Scientist: How does a nanobody grip a largely helical surface where leucines lie among glutamates and arginines? It has to cover nonpolar side chains without leaving the nearby charges short of water or partners. The target is a DNA-binding CsgD family transcriptional regulator from Sphingomonas, possibly just one domain of it.

The target sequence is: MGMGDASPHPRDDNALTEREKTTLRLLLAGHDAKSIARELELSVHTVNERLRDARRKLGVASSREAARRLAAS

The starting nanobody is: EVQLVESGGGLVQAGESLRLSCAASGSDYDFITMGWYRQPPGKQREGVAAIILGISKEYAESVKGRFAISKANAKNTVYLQMNSLRPEDTAVYYCKVSRGGVRYWGQGTQVTVSS

Predicted complex (target, then binder):
Amino acid sequence: MGMGDASPHPRDDNALTEREKTTLRLLLAGHDAKSIARELELSVHTVNERLRDARRKLGVASSREAARRLAAS
Amino acid sequence: EVQLVESGGGLVQAGESLRLSCAASGSDYDFITMGWYRQPPGKQREGVAAIILGISKEYAESVKGRFAISKANAKNTVYLQMNSLRPEDTAVYYCKVSRGGVRYWGQGTQVTVSS
């Protein structure tokens, strides 16, 4: 089930997309990229792209740190 | 063995609303993904709405602003509120739940929207 950003406003290029948030929440819940791919019916490549983009947007080197920052906000 | 019981389908006129529900039984654990798919007449099954981890919601573009997905706390029950129904929403609607890559489908409930 692939959905775009539901907001009608102009995008903030540094804002996490809903798909990136979902991926990070699953990571924090204990899933790895392979498990996330299986759960969301995506390729591992797509999951890794989302995690890379999330790390870039949050300015962190680790996907788990990105997930923790999302959970703290 | 997980069983899904769907309800709430029926025949309505365009512009009316329906609320679908799907109750999952036979499991003590929460599902990671719960959602709704539909199969219009003569077409392939397509995704409609999903709720992931009980909080992240995704919708097909064709239903955004008209449909709302929600989950009942502690019941493994998912709802689809369908407002402003159109004839093109006519389809068999299926509940789907999943955890750990294991997926369960409901039997489907018919929604028919006449003009």

Colleague: All the structures and binding effects here are computed rather than measured. At the start, the binder's CDR2 lies against target T22, R25 and L26, using I52, L53, I55 and S56. Its CDR3 hydrogen bonds to target E39 and forms salt bridges from K96 and R103 to target E41. In CDR1, I32 also rests against target E39.

Scientist: Does S56H/Y59W in the binder give the target a stronger partner than our baseline, the starting design?

Colleague: No, a weaker one is predicted. In CDR2, S56 hydrogen bonds to target T22 and R25, while Y59 has no consistent contact. The new design cannot be placed reliably on the target, so neither change can be singled out. Both are dropped.

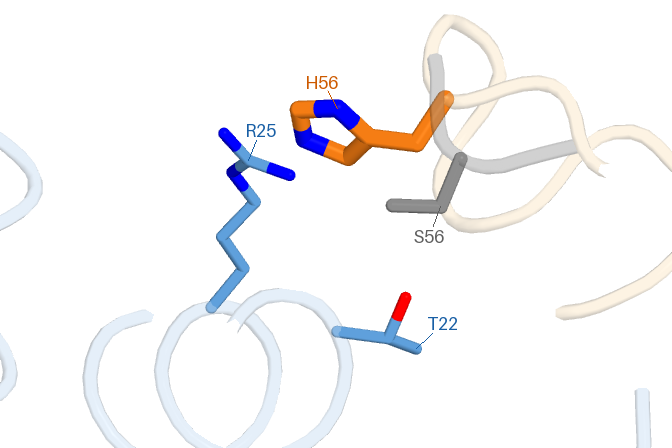
S56H is shown near target T22 and R25, with the old side chain gray, the new one orange and target residues blue. The close-ups each come from a single predicted structure, whose polar contacts are dashed; the text counts only contacts that most of the models share.

Scientist: Will R99Q let the binder engage the target more strongly?

Colleague: No, less strongly, by the prediction. R99 in CDR3 only grazes target E39, and the glutamine design has no dependable pose. Losing a positive charge near a glutamate may matter, but that is an inference. The binder keeps R99.

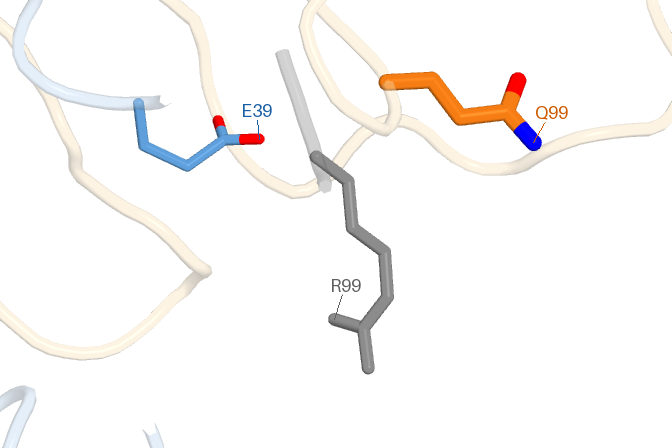
R99Q is shown with target E39.

Scientist: Would Y59D be preferred over the baseline?

Colleague: No, neither is expected to bind better. Neither tyrosine nor aspartate makes a lasting target contact from this CDR2 position, which may be why such different chemistry is tolerated. The baseline stands.

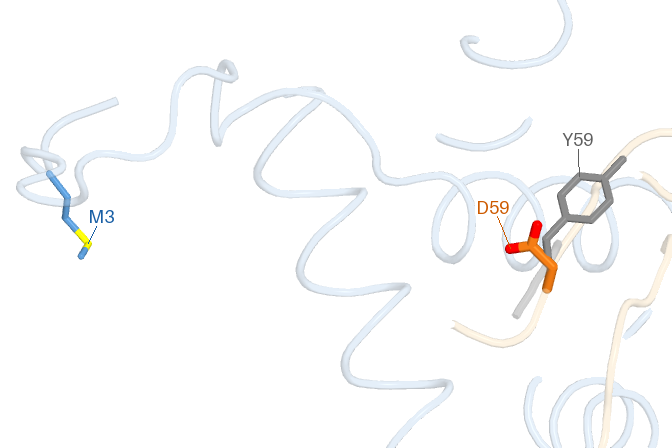
Y59D is shown with target M3.

Scientist: How should G100N rank against the baseline?

Colleague: Above it in predicted binding, so it is carried forward. Asparagine keeps the backbone hydrogen bond that glycine makes to target E39, and binder T33 gains one to the same residue. Asparagine is less flexible than glycine, so it may settle CDR3 in a way that helps the neighbouring CDR1.

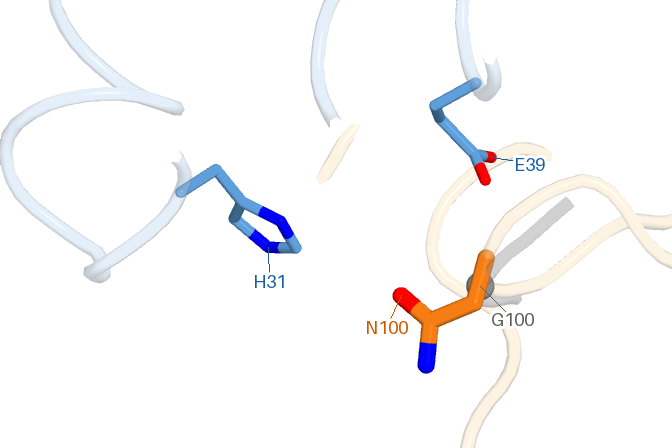
G100N is shown with target H31 and E39.

Scientist: Does T33V strengthen the binder's hold?

Colleague: Yes, modelled binding strengthens, and V33 joins the baseline. Threonine's hydrogen bonds to target E39 give way to light contact with target E39 and L40, while binder R99 gains a backbone hydrogen bond to that glutamate. Valine is about threonine's size but nonpolar, which may suit a spot beside a leucine.

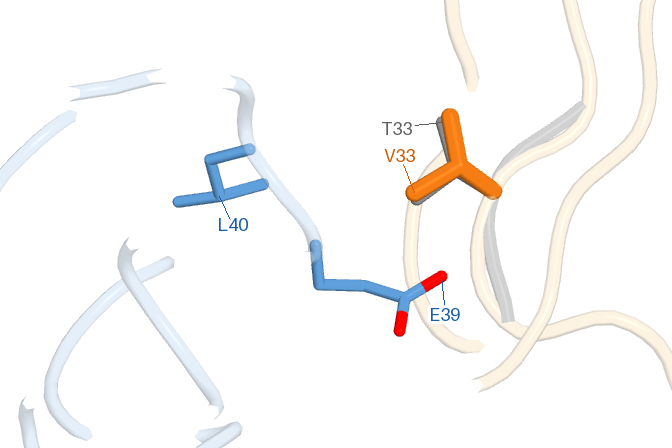
T33V is shown with target E39 and L40.

Scientist: Can you check whether R103F makes a stronger partner for the target?

Colleague: It makes an equivalent one in the prediction, so it is not adopted here. R103 in CDR3 lies against target E41, forms a salt bridge with it, and hydrogen bonds to the backbone of target R38. Phenylalanine keeps only the packing, which suggests those polar bonds bring little net benefit, perhaps because water competes for them.

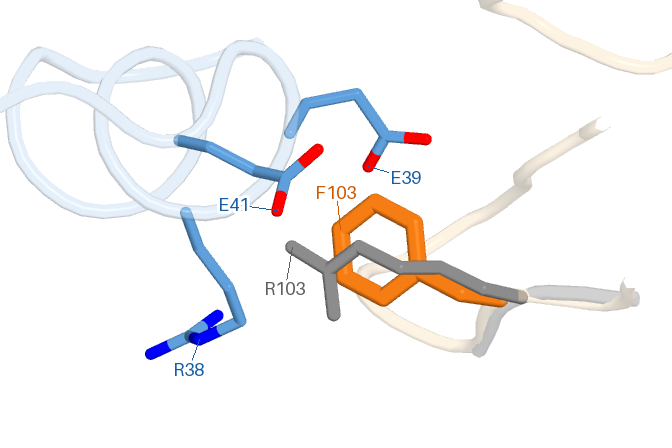
R103F is shown with target R38, E39 and E41.

Scientist: Will I52F make the binder engage more strongly?

Colleague: No, far less strongly, as computed. I52 in CDR2 nestles against target T22 and L26, and with phenylalanine no trustworthy pose emerges. A rigid ring probably needs more room than this helical surface offers. Isoleucine stays.

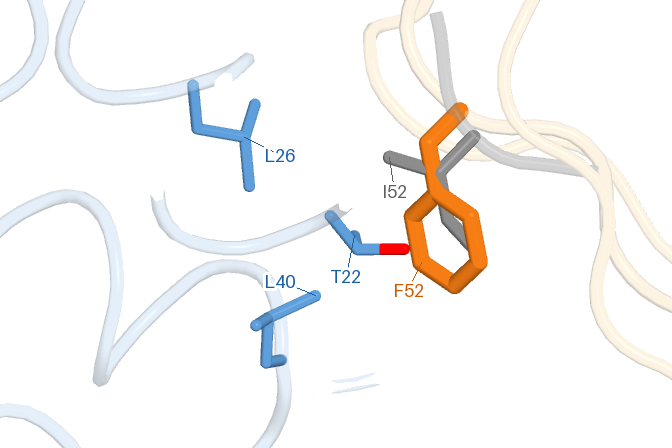
I52F is shown with target T22, L26 and L40.

Scientist: Would S56H on its own be preferred over the baseline?

Colleague: No, the baseline is predicted to bind far better and is kept. Serine rests on target T22 and hydrogen bonds to target R25. Histidine retains both contacts, adds a hydrogen bond to target E18, and presses against target K21 and R25. These contacts don't explain the loss, and they show that touching more of the target need not help.

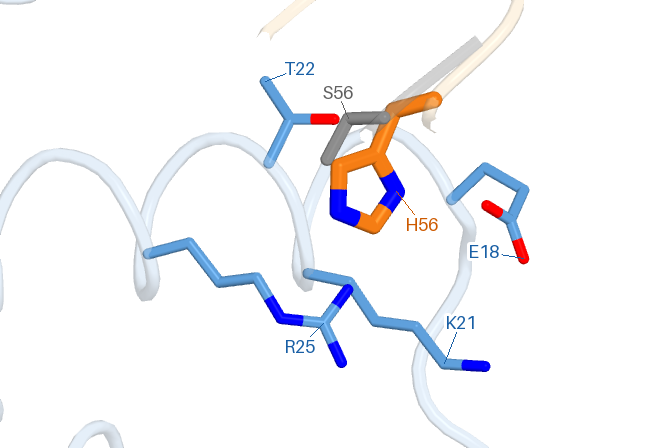
S56H is shown with target E18, K21, T22 and R25.

Scientist: Where does N100T rank against the baseline?

Colleague: Below it in computed binding, so asparagine remains. Threonine preserves this position's backbone hydrogen bond to target E39, but the one from binder R99 disappears. Branching close to the backbone may bend CDR3 into a less suitable shape.

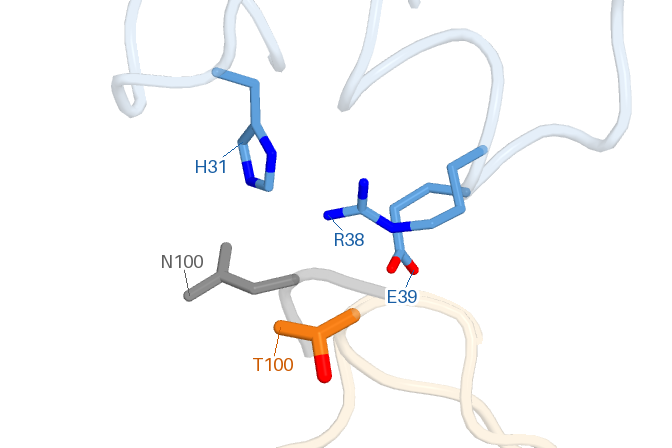
N100T is shown with target H31, R38 and E39.

Scientist: Does V33K tighten the hold on the target?

Colleague: No, predicted binding gets much weaker, and valine is retained. Valine brushes target E39 and L40, whereas lysine finds no stable contact despite the nearby negative charge. Binder S98 and R99 also lose their hydrogen bonds to target E39, and binder R103 loses its bond to the backbone of target R38. The long, charged side chain seems to disturb CDR3.

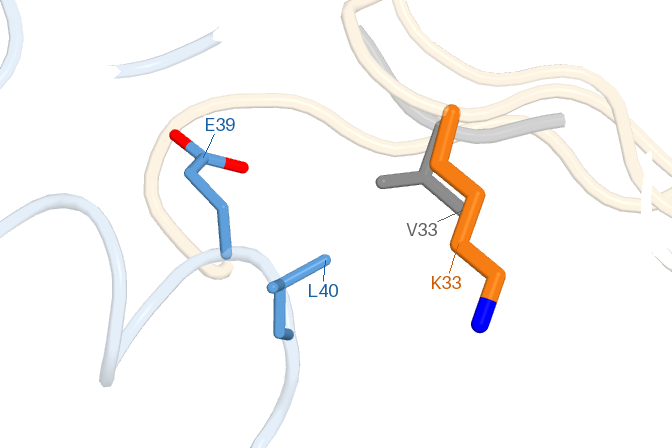
V33K is shown with target E39 and L40.

Scientist: Does S98G give the target a stronger partner?

Colleague: Yes, a stronger one is predicted, and it becomes the baseline. Serine's hydrogen bond to target E39 is replaced by a faint touch, and binder R99 loses its backbone bond there too. Meanwhile, binder I52 gains packing against target L40. Removing the CDR3 side chain may allow a closer nonpolar fit that outweighs the lost bonds.

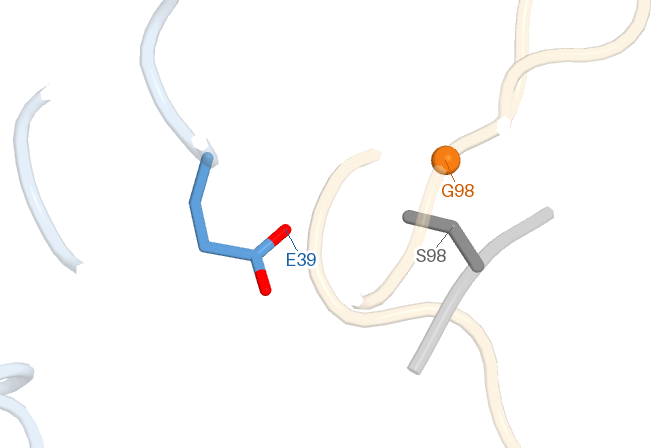
S98G is shown with target E39.

Scientist: Will D30E let the binder engage more strongly?

Colleague: No, about as strongly, by the prediction. This CDR1 change lengthens the side chain while keeping its charge, and neither version holds a contact with the target. The baseline is unchanged.

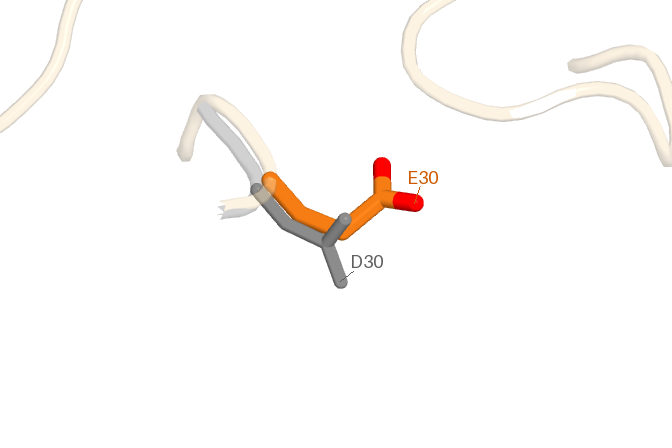
D30E is shown with no target residue close enough to draw.

Scientist: Would V33G be favored over the baseline?

Colleague: No, the baseline is expected to bind better, so valine stays. Its light contacts with target E39 and L40 vanish. Glycine just skims target M1, which binder K96 now also lies against. Taken with threonine and lysine, this suggests that binder position 33 suits a compact nonpolar side chain.

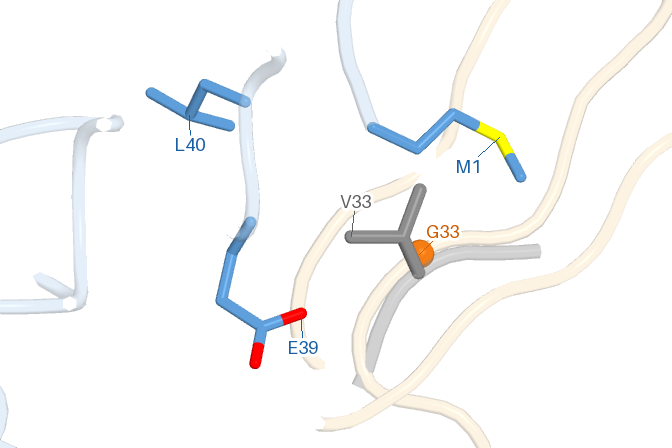
V33G is shown with target M1, E39 and L40.

Scientist: How should D30E/R103F rank against the baseline?

Colleague: Above it in modelled binding, and both changes are carried forward. Binder E30 still has no persistent target contact. F103 stays against target E41, giving up arginine's salt bridge there and its bond to the backbone of target R38. Each change was neutral alone, although R103F was assessed before S98G was present. The contacts don't account for the gain, and neither change can take sole credit.

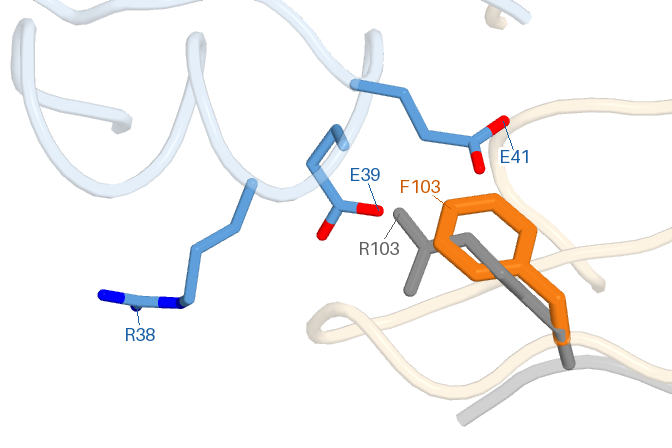
R103F is shown with target R38, E39 and E41.

Scientist: Does I52W strengthen the binder's grip?

Colleague: No, computed binding gets far weaker, and isoleucine is kept. I52 now fits against target T22, L26 and L40, while the tryptophan design has no reliable placement. As with phenylalanine, the likely trouble is too much bulk in a snug space.

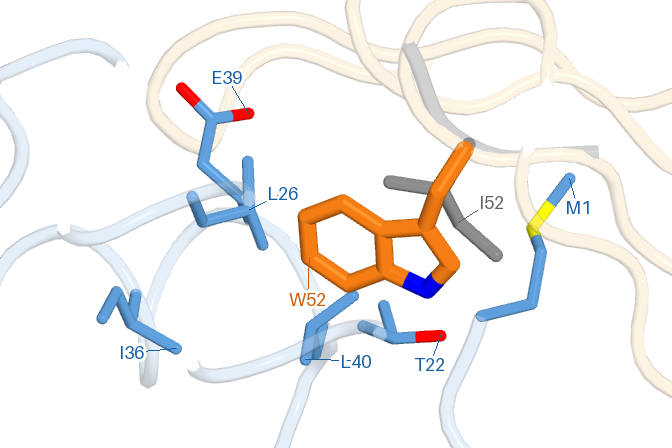
I52W is laid onto the earlier design's pose, with target M1, T22, L26, I36, E39 and L40.

Scientist: Does R99P/G101F offer the target a stronger partner than the baseline?

Colleague: No, a much weaker one is predicted, and neither change is kept. In the baseline, binder R99 grazes target E39, and binder G101 grazes target R38 and E39. The new pose is too uncertain to read. Proline restricts the backbone and phenylalanine adds bulk, so either could distort CDR3.

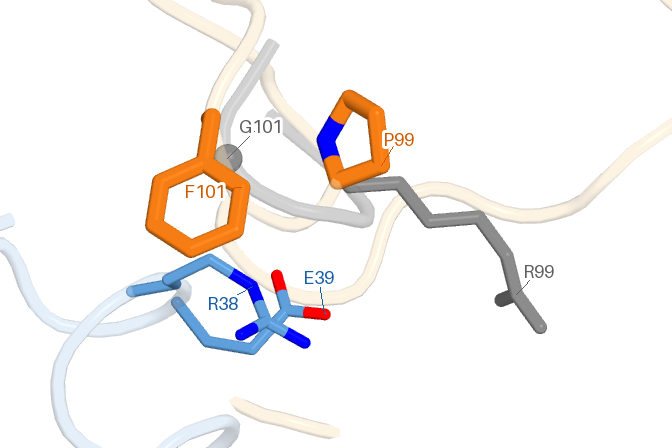
R99P/G101F is laid onto the earlier design's pose, with target R38 and E39.

Scientist: Will I55V/G101R let the binder engage the target more strongly?

Colleague: No, far less strongly in the prediction, so the baseline holds. Binder I55 leans on target R25, and binder G101 lightly meets target R38 and E39, but the changed design yields no credible pose. Valine could trim the CDR2 packing, or arginine could crowd CDR3 and repel target R38. Their effects can't be separated.

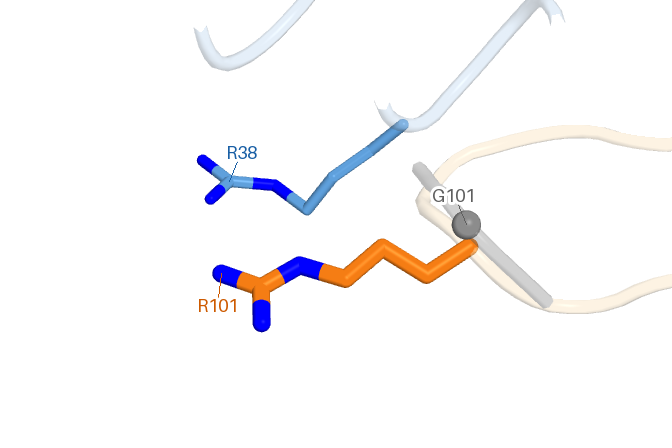
G101R is shown with target R38.

Scientist: Which design comes out best overall?

Colleague: The one carrying D30E/T33V/S98G/G100N/R103F. It is predicted to bind far better than the start, with moderate confidence in its modelled interface.

Its sequence is: EVQLVESGGGLVQAGESLRLSCAASGSDYEFIVMGWYRQPPGKQREGVAAIILGISKEYAESVKGRFAISKANAKNTVYLQMNSLRPEDTAVYYCKVGRNGVFYWGQGTQVTVSS

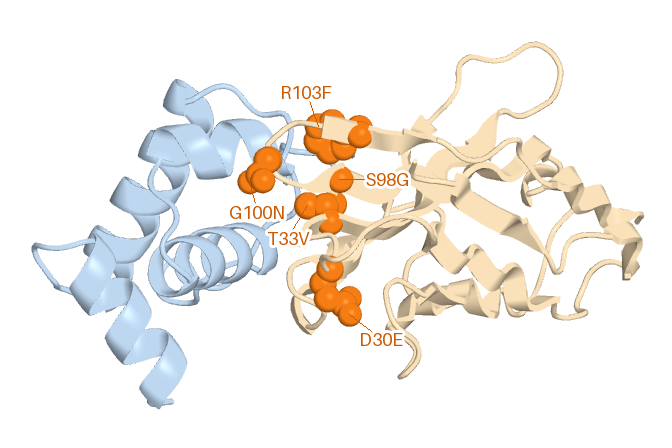
The whole final complex is shown with the target pale blue, the binder pale orange and side chains that differ from the start as orange spheres.

Scientist: So what does this target want from a binder?

Colleague: The predictions favor aliphatic packing from CDR2, with I52 against target T22, L26 and L40, L53 against target R25 and L26, and I55 against target R25. A small S56 on the binder hydrogen bonds to target R25, and binder E58 pairs with target R19. Binder V33, Y37, A50 and K96 also meet target M1, though contacts with a potentially mobile chain end deserve caution.

Around target E39, they favor packing from binder I32, a compact nonpolar valine at 33, glycine at 98 and asparagine at 100, which makes a backbone hydrogen bond. Target E41 takes a salt bridge from binder K96 and packing from binder F103, whose advantage appears in company with E30.

They disfavor aromatic rings at binder position 52, histidine at 56, lysine or glycine at 33, glutamine at 99 and threonine at 100. Large residues at 101 are suspect too, though they appear only in paired changes. Overall, the predictions favor side chains that fit the available space over added bulk or extra hydrogen bonds.